# Side-chain replacements in an antibody Fv against a DUF2190 family protein

The target is a DUF2190 family protein, or possibly one domain of it.

Target sequence: MNNTHIVNPCGKAEFAAANAAYTNVAASAGTWNKGPDAVLVWATTNAYIEVGDSPTATSASTPIPANTIVLFKVPPGVTDTWSVSAIQIAANGTVYAKPINQG

The binder is an antibody Fv, with each chain numbered sequentially.

Starting heavy and light chains: VH: QVQLQESGPGLVKPSETLSLTCTVSGYSISKKNWWGWIRQPPGKGLEWIGSINHKGKTLYNPSLKTRVTISVDTSKNQFSLKLSSVTAADTAVYYCARALDPDPDTMRDHPFDFGIWGQGTMVTVSS VL: QSALTQPPSASGSPGQSVTISCTGTSSDLSENSTVSWYQQHPGKAPKLMIYEDSERPSGVPDRFSGSKSGNTASLTVSGLQAEDEADYYCSSPLSPDTLVFGGGTKLTVL

Predicted starting complex, target first:
Amino acid sequence: MNNTHIVNPCGKAEFAAANAAYTNVAASAGTWNKGPDAVLVWATTNAYIEVGDSPTATSASTPIPANTIVLFKVPPGVTDTWSVSAIQIAANGTVYAKPINQG
Amino acid sequence: QVQLQESGPGLVKPSETLSLTCTVSGYSISKKNWWGWIRQPPGKGLEWIGSINHKGKTLYNPSLKTRVTISVDTSKNQFSLKLSSVTAADTAVYYCARALDPDPDTMRDHPFDFGIWGQGTMVTVSS
Amino acid sequence: QSALTQPPSASGSPGQSVTISCTGTSSDLSENSTVSWYQQHPGKAPKLMIYEDSERPSGVPDRFSGSKSGNTASLTVSGLQAEDEADYYCSSPLSPDTLVFGGGTKLTVL
Repeated sequence: MNNTHIVNPCGKAEFAAANAAYTNVAASAGTWNKGPDAVLVWATTNAYIEVGDSPTATSASTPIPANTIVLFKVPPGVTDTWSVSAIQIAANGTVYAKPINQG
Repeated sequence: QVQLQESGPGLVKPSETLSLTCTVSGYSISKKNWWGWIRQPPGKGLEWIGSINHKGKTLYNPSLKTRVTISVDTSKNQFSLKLSSVTAADTAVYYCARALDPDPDTMRDHPFDFGIWGQGTMVTVSS
Repeated sequence: QSALTQPPSASGSPGQSVTISCTGTSSDLSENSTVSWYQQHPGKAPKLMIYEDSERPSGVPDRFSGSKSGNTASLTVSGLQAEDEADYYCSSPLSPDTLVFGGGTKLTVL
């Protein structure tokens, strides 16, 4: 049911939550091995978000509203590590991310 | 030691396409980073043209966006600039540059902070 | 006209300090912006001196310092030396995707 808010956080220490402070310069949160199929993302201000291998968020990346948990799929085909990148839309902020399994 | 060198024709006729190549040595262009083109008309200030990263993602100056193409050739360790429909206003020294690596303490990327520059090449648009 | 305004010239005597300003509107330069500074000697490529308002790249002497307050960023060069005579440009992203340079300041060491 798409209405549930129950998530399955990855419990291994290597998949601990991470954060990064962004400005009008993008910042990357976390460096995680492949495994998780999704990531919870939360930002303190409106931000553009990009998830993947060596991401750099730009205005072409996915916008999310401030203080709102959004679920991103970890792109298939990551062969090394992956991260969450964020950049401000208008104001500095902090992005928080936590790998999860939906499945 | 990382070095960048611009190359291409120094003279371009009006309405034609300006085409420049930046050859990178001492660093693989396929590694994570951003690469930029910046120009400077004689006696005037700096103007950012655009940037490209290792995955081919591009950012362009909105005032030039309809005329500019930046591309990467990983097999030759090069990135290039094409500027179409040139006029005398496009006469400038053209620089290629490499952005700073991400800051390890803050994890911030610096796609617009250019730490390594080529020597520049003068391109004249002659009518 | 650049969105970032610099004085066209500045000067100081050897050993003194000079401050170069870079001013924008509140939408173009604020606490939510970052500002960088470049030095350019005649006939040479620019050199990055300051990024993120006040950070120095490796190899830049600490007599170059940057600050930002309100809508104005400042580059201060202390202990002026003859080699500091150059053009100085500020820069800032106006949006995540667009870089703008100030008009430049010619620094003369008297």

The site combines short strands with loops, chiefly target Ala20 to Ser28, Asp53 to Ser61 and Ile87 to Asn92, with Tyr48 and Glu50 alongside. It is rich in alanine, serine and threonine. All structures and binding outcomes here are predictions from a model, not measurements.

Each mutant is made from the running best and compared with it, beginning with the starting design.

## 1. Heavy 32 and 34, light 93

The replacements are heavy Lys32 to Arg, heavy Trp34 to His and light Pro93 to Asp. Predicted binding is greatly reduced. The original side chains rest against target Ser54, Thr56 and Asn24, respectively. A smaller ring or a new negative charge could spoil that fit, but the model cannot place this mutant reliably, and the effects cannot be separated.

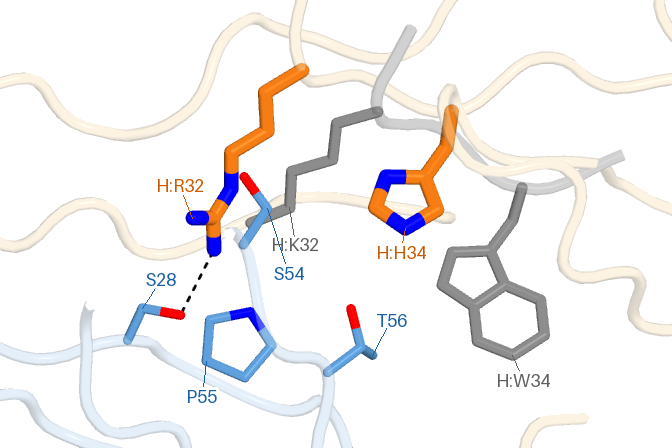
Heavy Lys32 to Arg and Trp34 to His near target Ser54, Pro55 and Thr56, with old side chains gray, new ones orange and target residues blue. Only one of the repeated predictions is pictured each time, with dashes for its possible hydrogen bonds; only those that persist from model to model count as bonds in the text.

## 2. Heavy 108, light 93 and 96

Heavy Arg108 to Tyr, light Pro93 to Phe and light Pro96 to Ala together are far inferior by the score. Heavy Arg108 hydrogen-bonds to the backbone of target Ala21 while lying across Val25 and Ala27, a reach that a rigid tyrosine may not match. Light Pro93 meets target Asn24, and light Pro96 meets target Tyr48 and Ile87. Removing both prolines may also loosen CDR-L3. No dependable complex emerges.

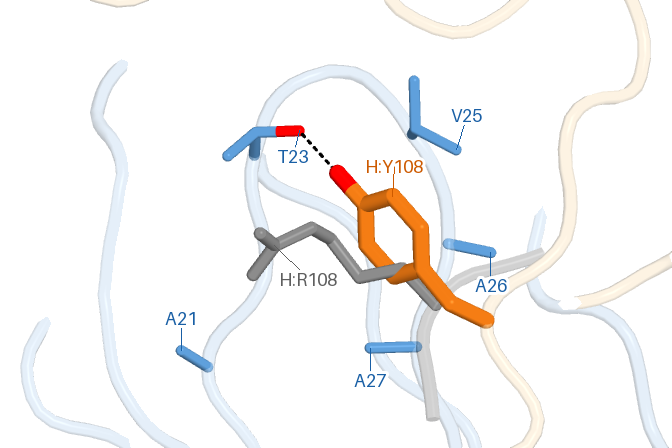
Heavy Arg108 to Tyr beside target Ala21, Thr23, Val25 and Ala27.

## 3. Heavy 55, 107 and 108

This mutant combines heavy Lys55 to Tyr, Met107 to Gln and Arg108 to Tyr, and it is strongly disfavored by the calculation. Heavy Lys55 and Arg108 donate hydrogen bonds to the backbone of target Asp53 and Ala21, while heavy Met107 pairs backbone to backbone with target Ser28. Losing both flexible, positive donors is a plausible cause, though the new binding position is too uncertain to tell.

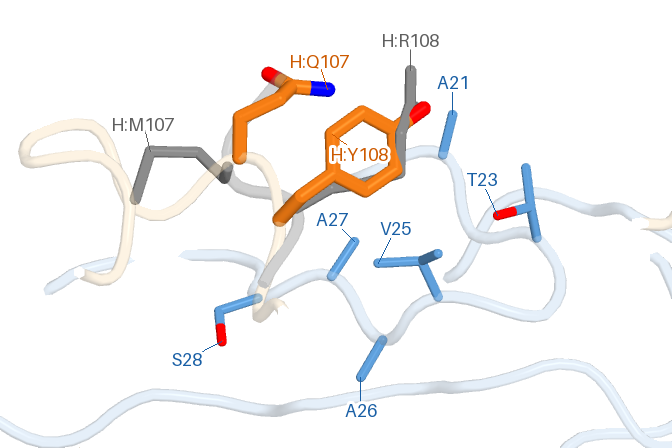
Heavy Arg108 to Tyr and Met107 to Gln along target Ala21 and Val25 to Ser28.

## 4. Light 34

Light Thr34 to Ala, made alone, comes out far behind in the prediction. The threonine nestles against target Thr23 and Val25 and hydrogen-bonds to Asn24 through both backbone and side chain. The mutant has no trustworthy placement. Alanine can still offer its backbone, so the inference is that a methyl group supplies too little side-chain contact here.

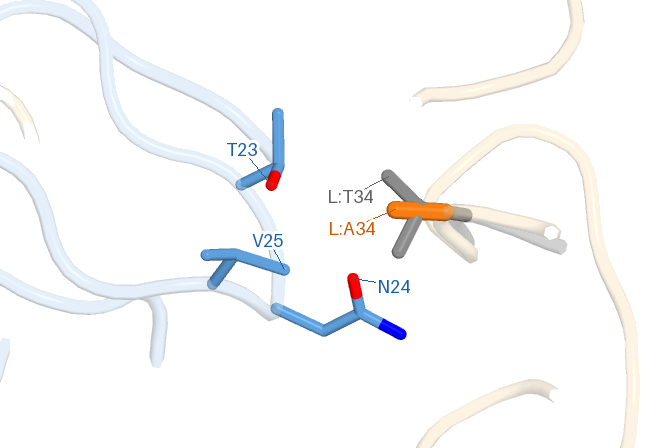
Light Thr34 to Ala at target Thr23, Asn24 and Val25.

## 5. Heavy 32 and 55, light 97

With heavy Lys32 to His, heavy Lys55 to Ala and light Asp97 to Leu, the Fv is much less likely to bind, by the model. The lysines contact target Ser54 and the Asp53 backbone. Light Asp97 hydrogen-bonds to both the backbone and hydroxyl of target Ser59, which leucine's side chain cannot do. Lost polar contacts may explain the drop, but the new interface is unresolved.

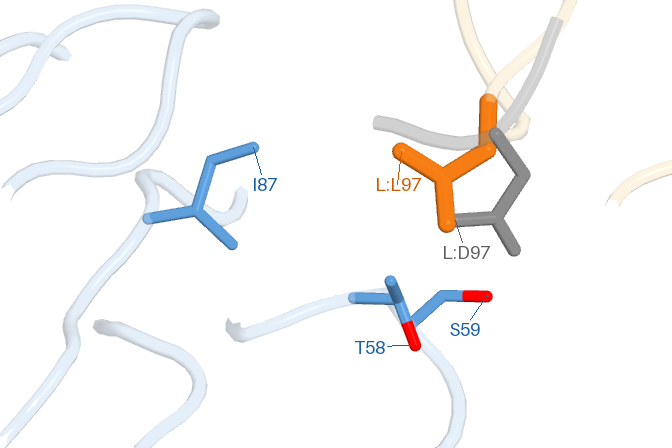
Light Asp97 to Leu, laid onto the earlier design's pose, near target Thr58, Ser59 and Ile87.

## 6. Light 33

The single replacement light Ser33 to Leu sharply reduces predicted binding. The serine only grazes target Asn24, and the mutant settles into no convincing arrangement, so contacts do not explain the loss. Perhaps this position helps shape CDR-L1, since both its neighbors bond to the target.

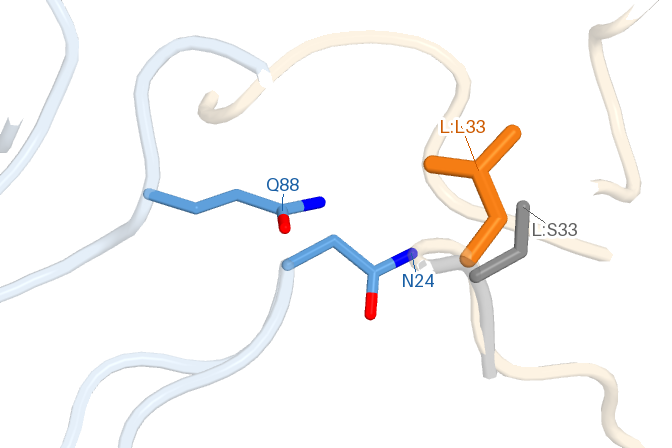
Light Ser33 to Leu near target Asn24 and Gln88.

## 7. Heavy 59 and 108, light 33

Heavy Leu59 to Asp, heavy Arg108 to Ala and light Ser33 to Gly give a mutant that is inferior by the score, by a wide margin. Aspartate puts charge where leucine covers target Thr58, and alanine cannot span target Ala21, Val25 and Ala27 as arginine does. Glycine may make CDR-L1 more flexible. With the complex poorly defined, any of these could contribute.

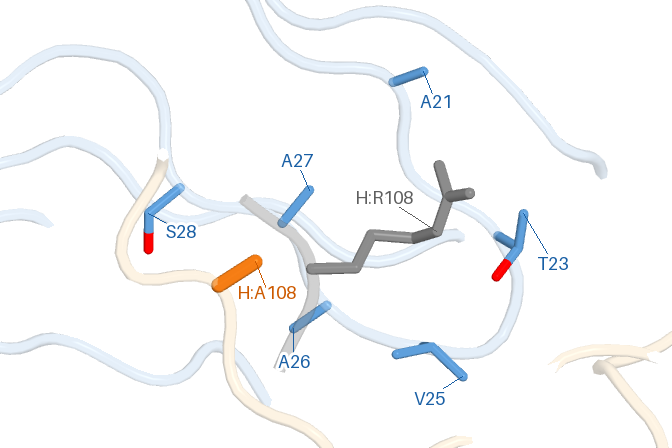
Heavy Arg108 to Ala, superimposed on the earlier design's pose, beside target Ala21, Val25 and Ala27.

## 8. Light 31, 34 and 93

Light Glu31 to Lys, Thr34 to Asp and Pro93 to Phe are together heavily disfavored by the calculation. The backbone of light Glu31 bonds to target Asn92, while the other two residues engage target Asn24. Aspartate may sit poorly against nonpolar target Val25, and phenylalanine may crowd the patch. The model gives no firm geometry to check this, so the starting design remains the running best.

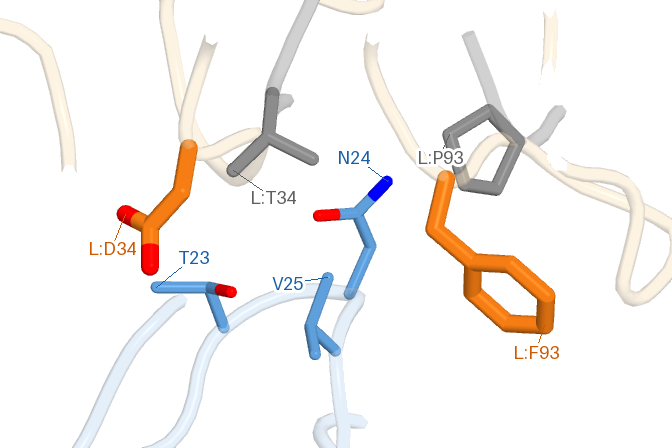
Light Thr34 to Asp and Pro93 to Phe around target Thr23, Asn24 and Val25.

## 9. Heavy 111

Heavy Pro111 to Arg improves predicted binding. The proline has no lasting contact with the target, whereas arginine reaches the backbone of target Ala57 with a hydrogen bond. Heavy Asn53 and Lys57 gain bonds to target Thr56, and heavy Arg108 to target Thr23. In exchange, heavy Asp109 loses its bond to target Thr56, and heavy Leu59 and Arg108 lose packing on target Thr58 and Ala27.

The benefit may come from a long polar side chain reaching the target, from freeing CDR-H3 of a proline, or both. This mutant becomes the running best.

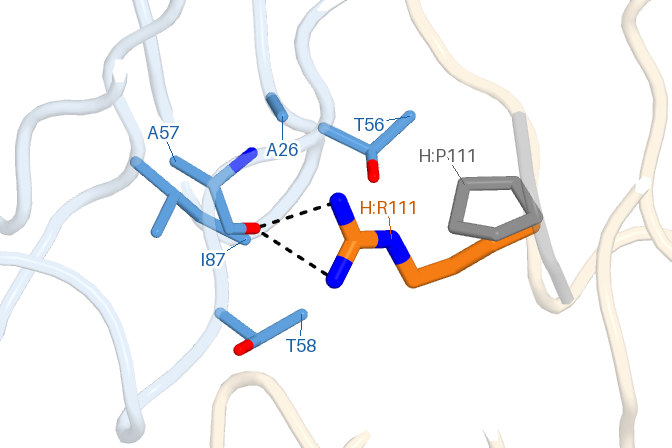
Heavy Pro111 to Arg near target Ala26, Thr56, Ala57, Thr58 and Ile87.

## 10. Heavy 107 and 112, light 95

Heavy Met107 to Leu, heavy Phe112 to His and light Ser95 to Asn come out ahead in the prediction. Heavy Leu107 keeps the backbone pairing with target Ser28 but not methionine's packing. Heavy position 112 has no stable target contact in either form, and light Asn95 just brushes target Ser59.

Elsewhere, heavy Leu59 returns to target Thr58, light Pro93 bonds through its backbone to target Asn24, and light Pro96 trades target Tyr48 for Asn24. The gain therefore looks indirect and belongs to no single replacement. All three carry into the new running best.

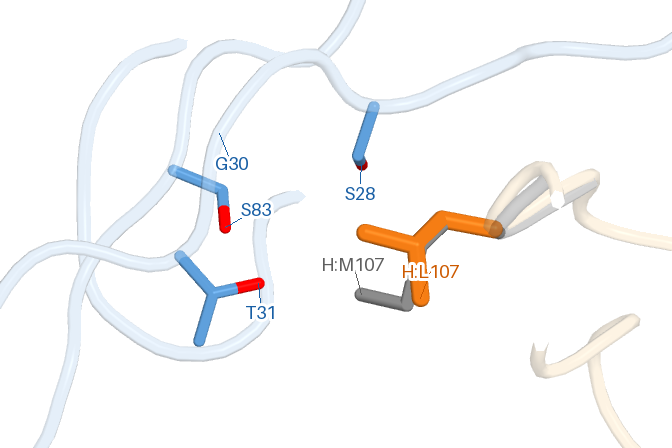
Heavy Met107 to Leu near target Ser28, Gly30, Thr31 and Ser83.

## 11. Light 96

Light Pro96 to Met is far inferior by the score. Methionine retains proline's packing on target Asn24 and Ile87 and extends to Gln88 and Ile89, while heavy Leu107 gains contact with target Ala20. This broader contact does not account for the result. Proline may matter because its ring holds CDR-L3 in shape.

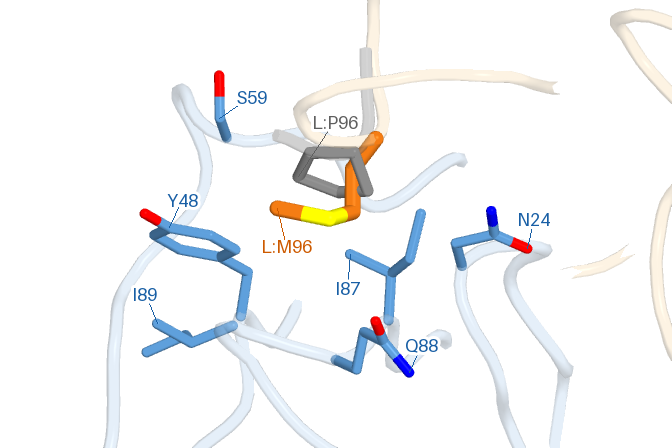
Light Pro96 to Met among target Asn24, Tyr48, Ile87, Gln88 and Ile89.

## 12. Light 31, 32 and 97

After light Glu31 to Leu, Asn32 to Asp and Asp97 to Asn, predicted binding is much reduced. Light Glu31 and Asn32 hold target Asn92, with light Asn32 also contacting target Gln88 and Ala91. Aspartate lacks the amide donor that probably serves the target Asn92 backbone, and light Asn97 removes the charge facing target Ser59. Both explanations are tentative because the mutant cannot be positioned with confidence.

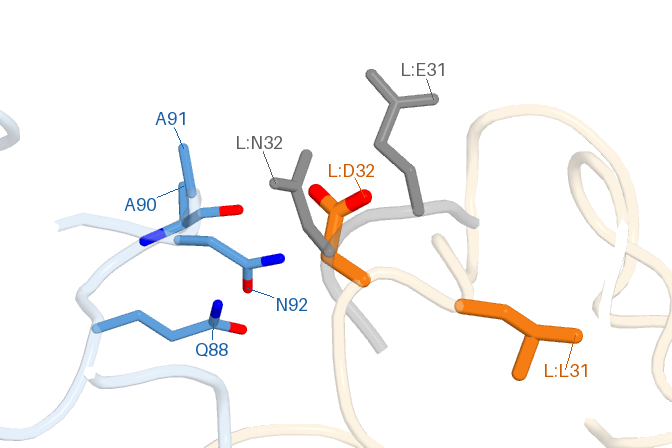
Light Asn32 to Asp and Glu31 to Leu, laid onto the earlier design's pose, near target Gln88, Ala91 and Asn92.

## 13. Heavy 55, 109 and 111

Heavy Lys55 to Asn, Asp109 to Asn and Arg111 to Gln leave predicted binding essentially unchanged. Heavy Asn55 bonds to the backbone of target Ser54 as well as Asp53. Heavy Asn109 keeps the backbone pairing with target Ala26 and adds a bond to Thr56. Heavy Gln111 loses the bond to target Ala57 and only skims the surface.

Nearby, heavy His54 bonds to target Ser54, and heavy Lys57 swaps a bond to target Thr56 for contacts with Thr58 and Ser61. Gains and losses appear to cancel, suggesting that neutral amides can serve here in combination. The running best stays as it is.

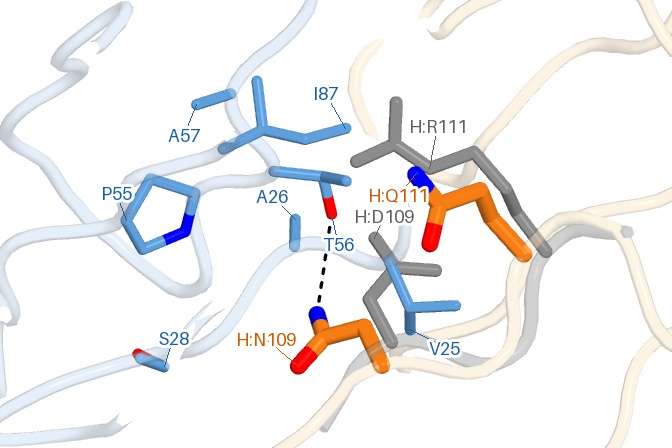
Heavy Asp109 to Asn and Arg111 to Gln near target Val25, Ala26, Thr56 and Ala57.

## 14. Heavy 54, light 32 and 93

Heavy His54 to Gln, light Asn32 to Gln and light Pro93 to Thr fall far behind in the prediction. Heavy position 54 loses its faint touch on target Ser54. Light Gln32 keeps its hydrogen bonds but no longer packs on target Asn92, while light Thr93 exchanges packing on target Asn24 for a side-chain bond.

Heavy Lys32 gains a bond to the target Pro55 backbone. However, light Glu31 releases target Asn92, light Pro96 leaves target Asn24, and heavy Lys57 loses a bond to target Thr56. The light-chain loops seem to fit less closely despite the new bonds.

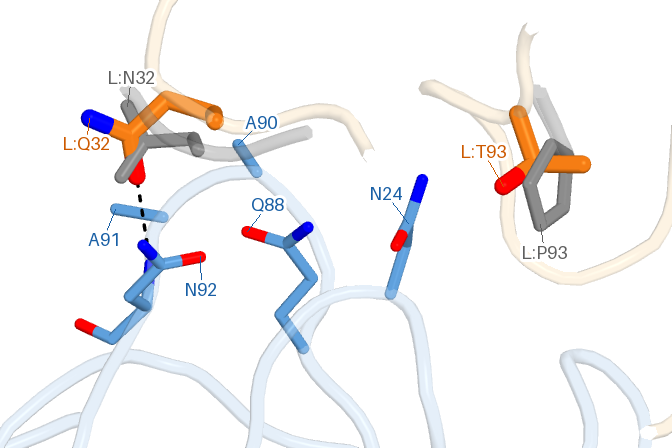
Light Asn32 to Gln and Pro93 to Thr near target Asn24, Gln88, Ala91 and Asn92.

## 15. Heavy 107 and 109, light 34

The mutant with heavy Leu107 to Phe, heavy Asp109 to Asn and light Thr34 to Met is favored by the calculation. The heavy replacements preserve backbone pairing with target Ser28 and Ala26, although packing on Ala26 is lost. Light Met34 keeps the backbone bond to target Asn24 and covers Thr23 as well as Val25. Threonine's side-chain bond disappears, but light Ser92 now bonds to target Asn24.

Heavy Arg108 and His110 also gain packing on target Ala27 and Val25. Set beside the alanine mutant, this suggests that light position 34 needs bulk more than a hydroxyl, though no replacement here can be credited alone. All three are retained.

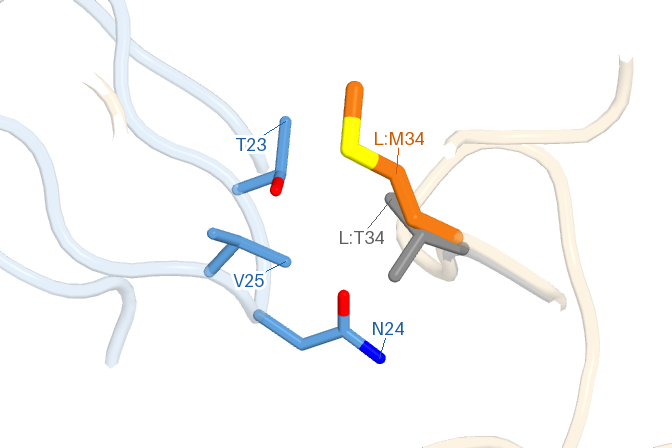
Light Thr34 to Met against target Thr23, Asn24 and Val25.

## The resulting Fv

Mutant 15 is the best overall, far superior to the start by the score and with a confidently predicted interface. It carries heavy Phe107, Asn109, Arg111 and His112, and light Met34 and Asn95.

Final heavy and light chains: VH: QVQLQESGPGLVKPSETLSLTCTVSGYSISKKNWWGWIRQPPGKGLEWIGSINHKGKTLYNPSLKTRVTISVDTSKNQFSLKLSSVTAADTAVYYCARALDPDPDTFRNHRHDFGIWGQGTMVTVSS VL: QSALTQPPSASGSPGQSVTISCTGTSSDLSENSMVSWYQQHPGKAPKLMIYEDSERPSGVPDRFSGSKSGNTASLTVSGLQAEDEADYYCSSPLNPDTLVFGGGTKLTVL

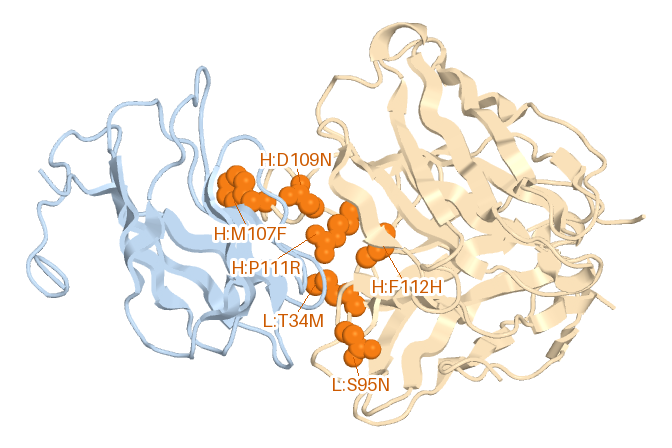
The whole final complex, with the target pale blue, the binder pale orange and side chains that differ from the start as orange spheres.

## What the predictions favor

The predictions favor a CDR-H3 that pairs backbone to backbone with target Ala26 and Ser28. The residues doing so can vary: methionine, leucine or phenylalanine at heavy 107, and aspartate or asparagine at heavy 109. Long donors suit the exposed target backbone, with heavy Arg108 reaching target Ala21 and heavy Arg111 reaching target Ala57. Arginine is preferred over proline at heavy 111, while glutamine is tolerated in combination.

Along target Glu50 to Thr58, the best design uses heavy Lys32 and Lys57 for salt bridges to target Asp53 and Glu50, and heavy Lys55 as a backbone-directed donor. Heavy Trp34 and Leu59 cover target Thr56 and Thr58.

The light chain is favored with a sizeable uncharged residue at position 34 against target Thr23 and Val25, and with Pro93 and Pro96 around target Asn24 and Ile87. Light Asn32 fits target Gln88 to Asn92, and light Asp97 accepts hydrogen bonds from target Ser59.

The clearest replacements to avoid are light Thr34 to Ala, Ser33 to Leu and Pro96 to Met, each strongly disfavored alone. Replacing heavy Arg108 or light Asn32, Pro93 or Asp97 also looks risky, though that evidence comes only from combined mutants. Extra contacts alone do not ensure better predicted binding, and preserving the shape of the light-chain loops appears to matter more.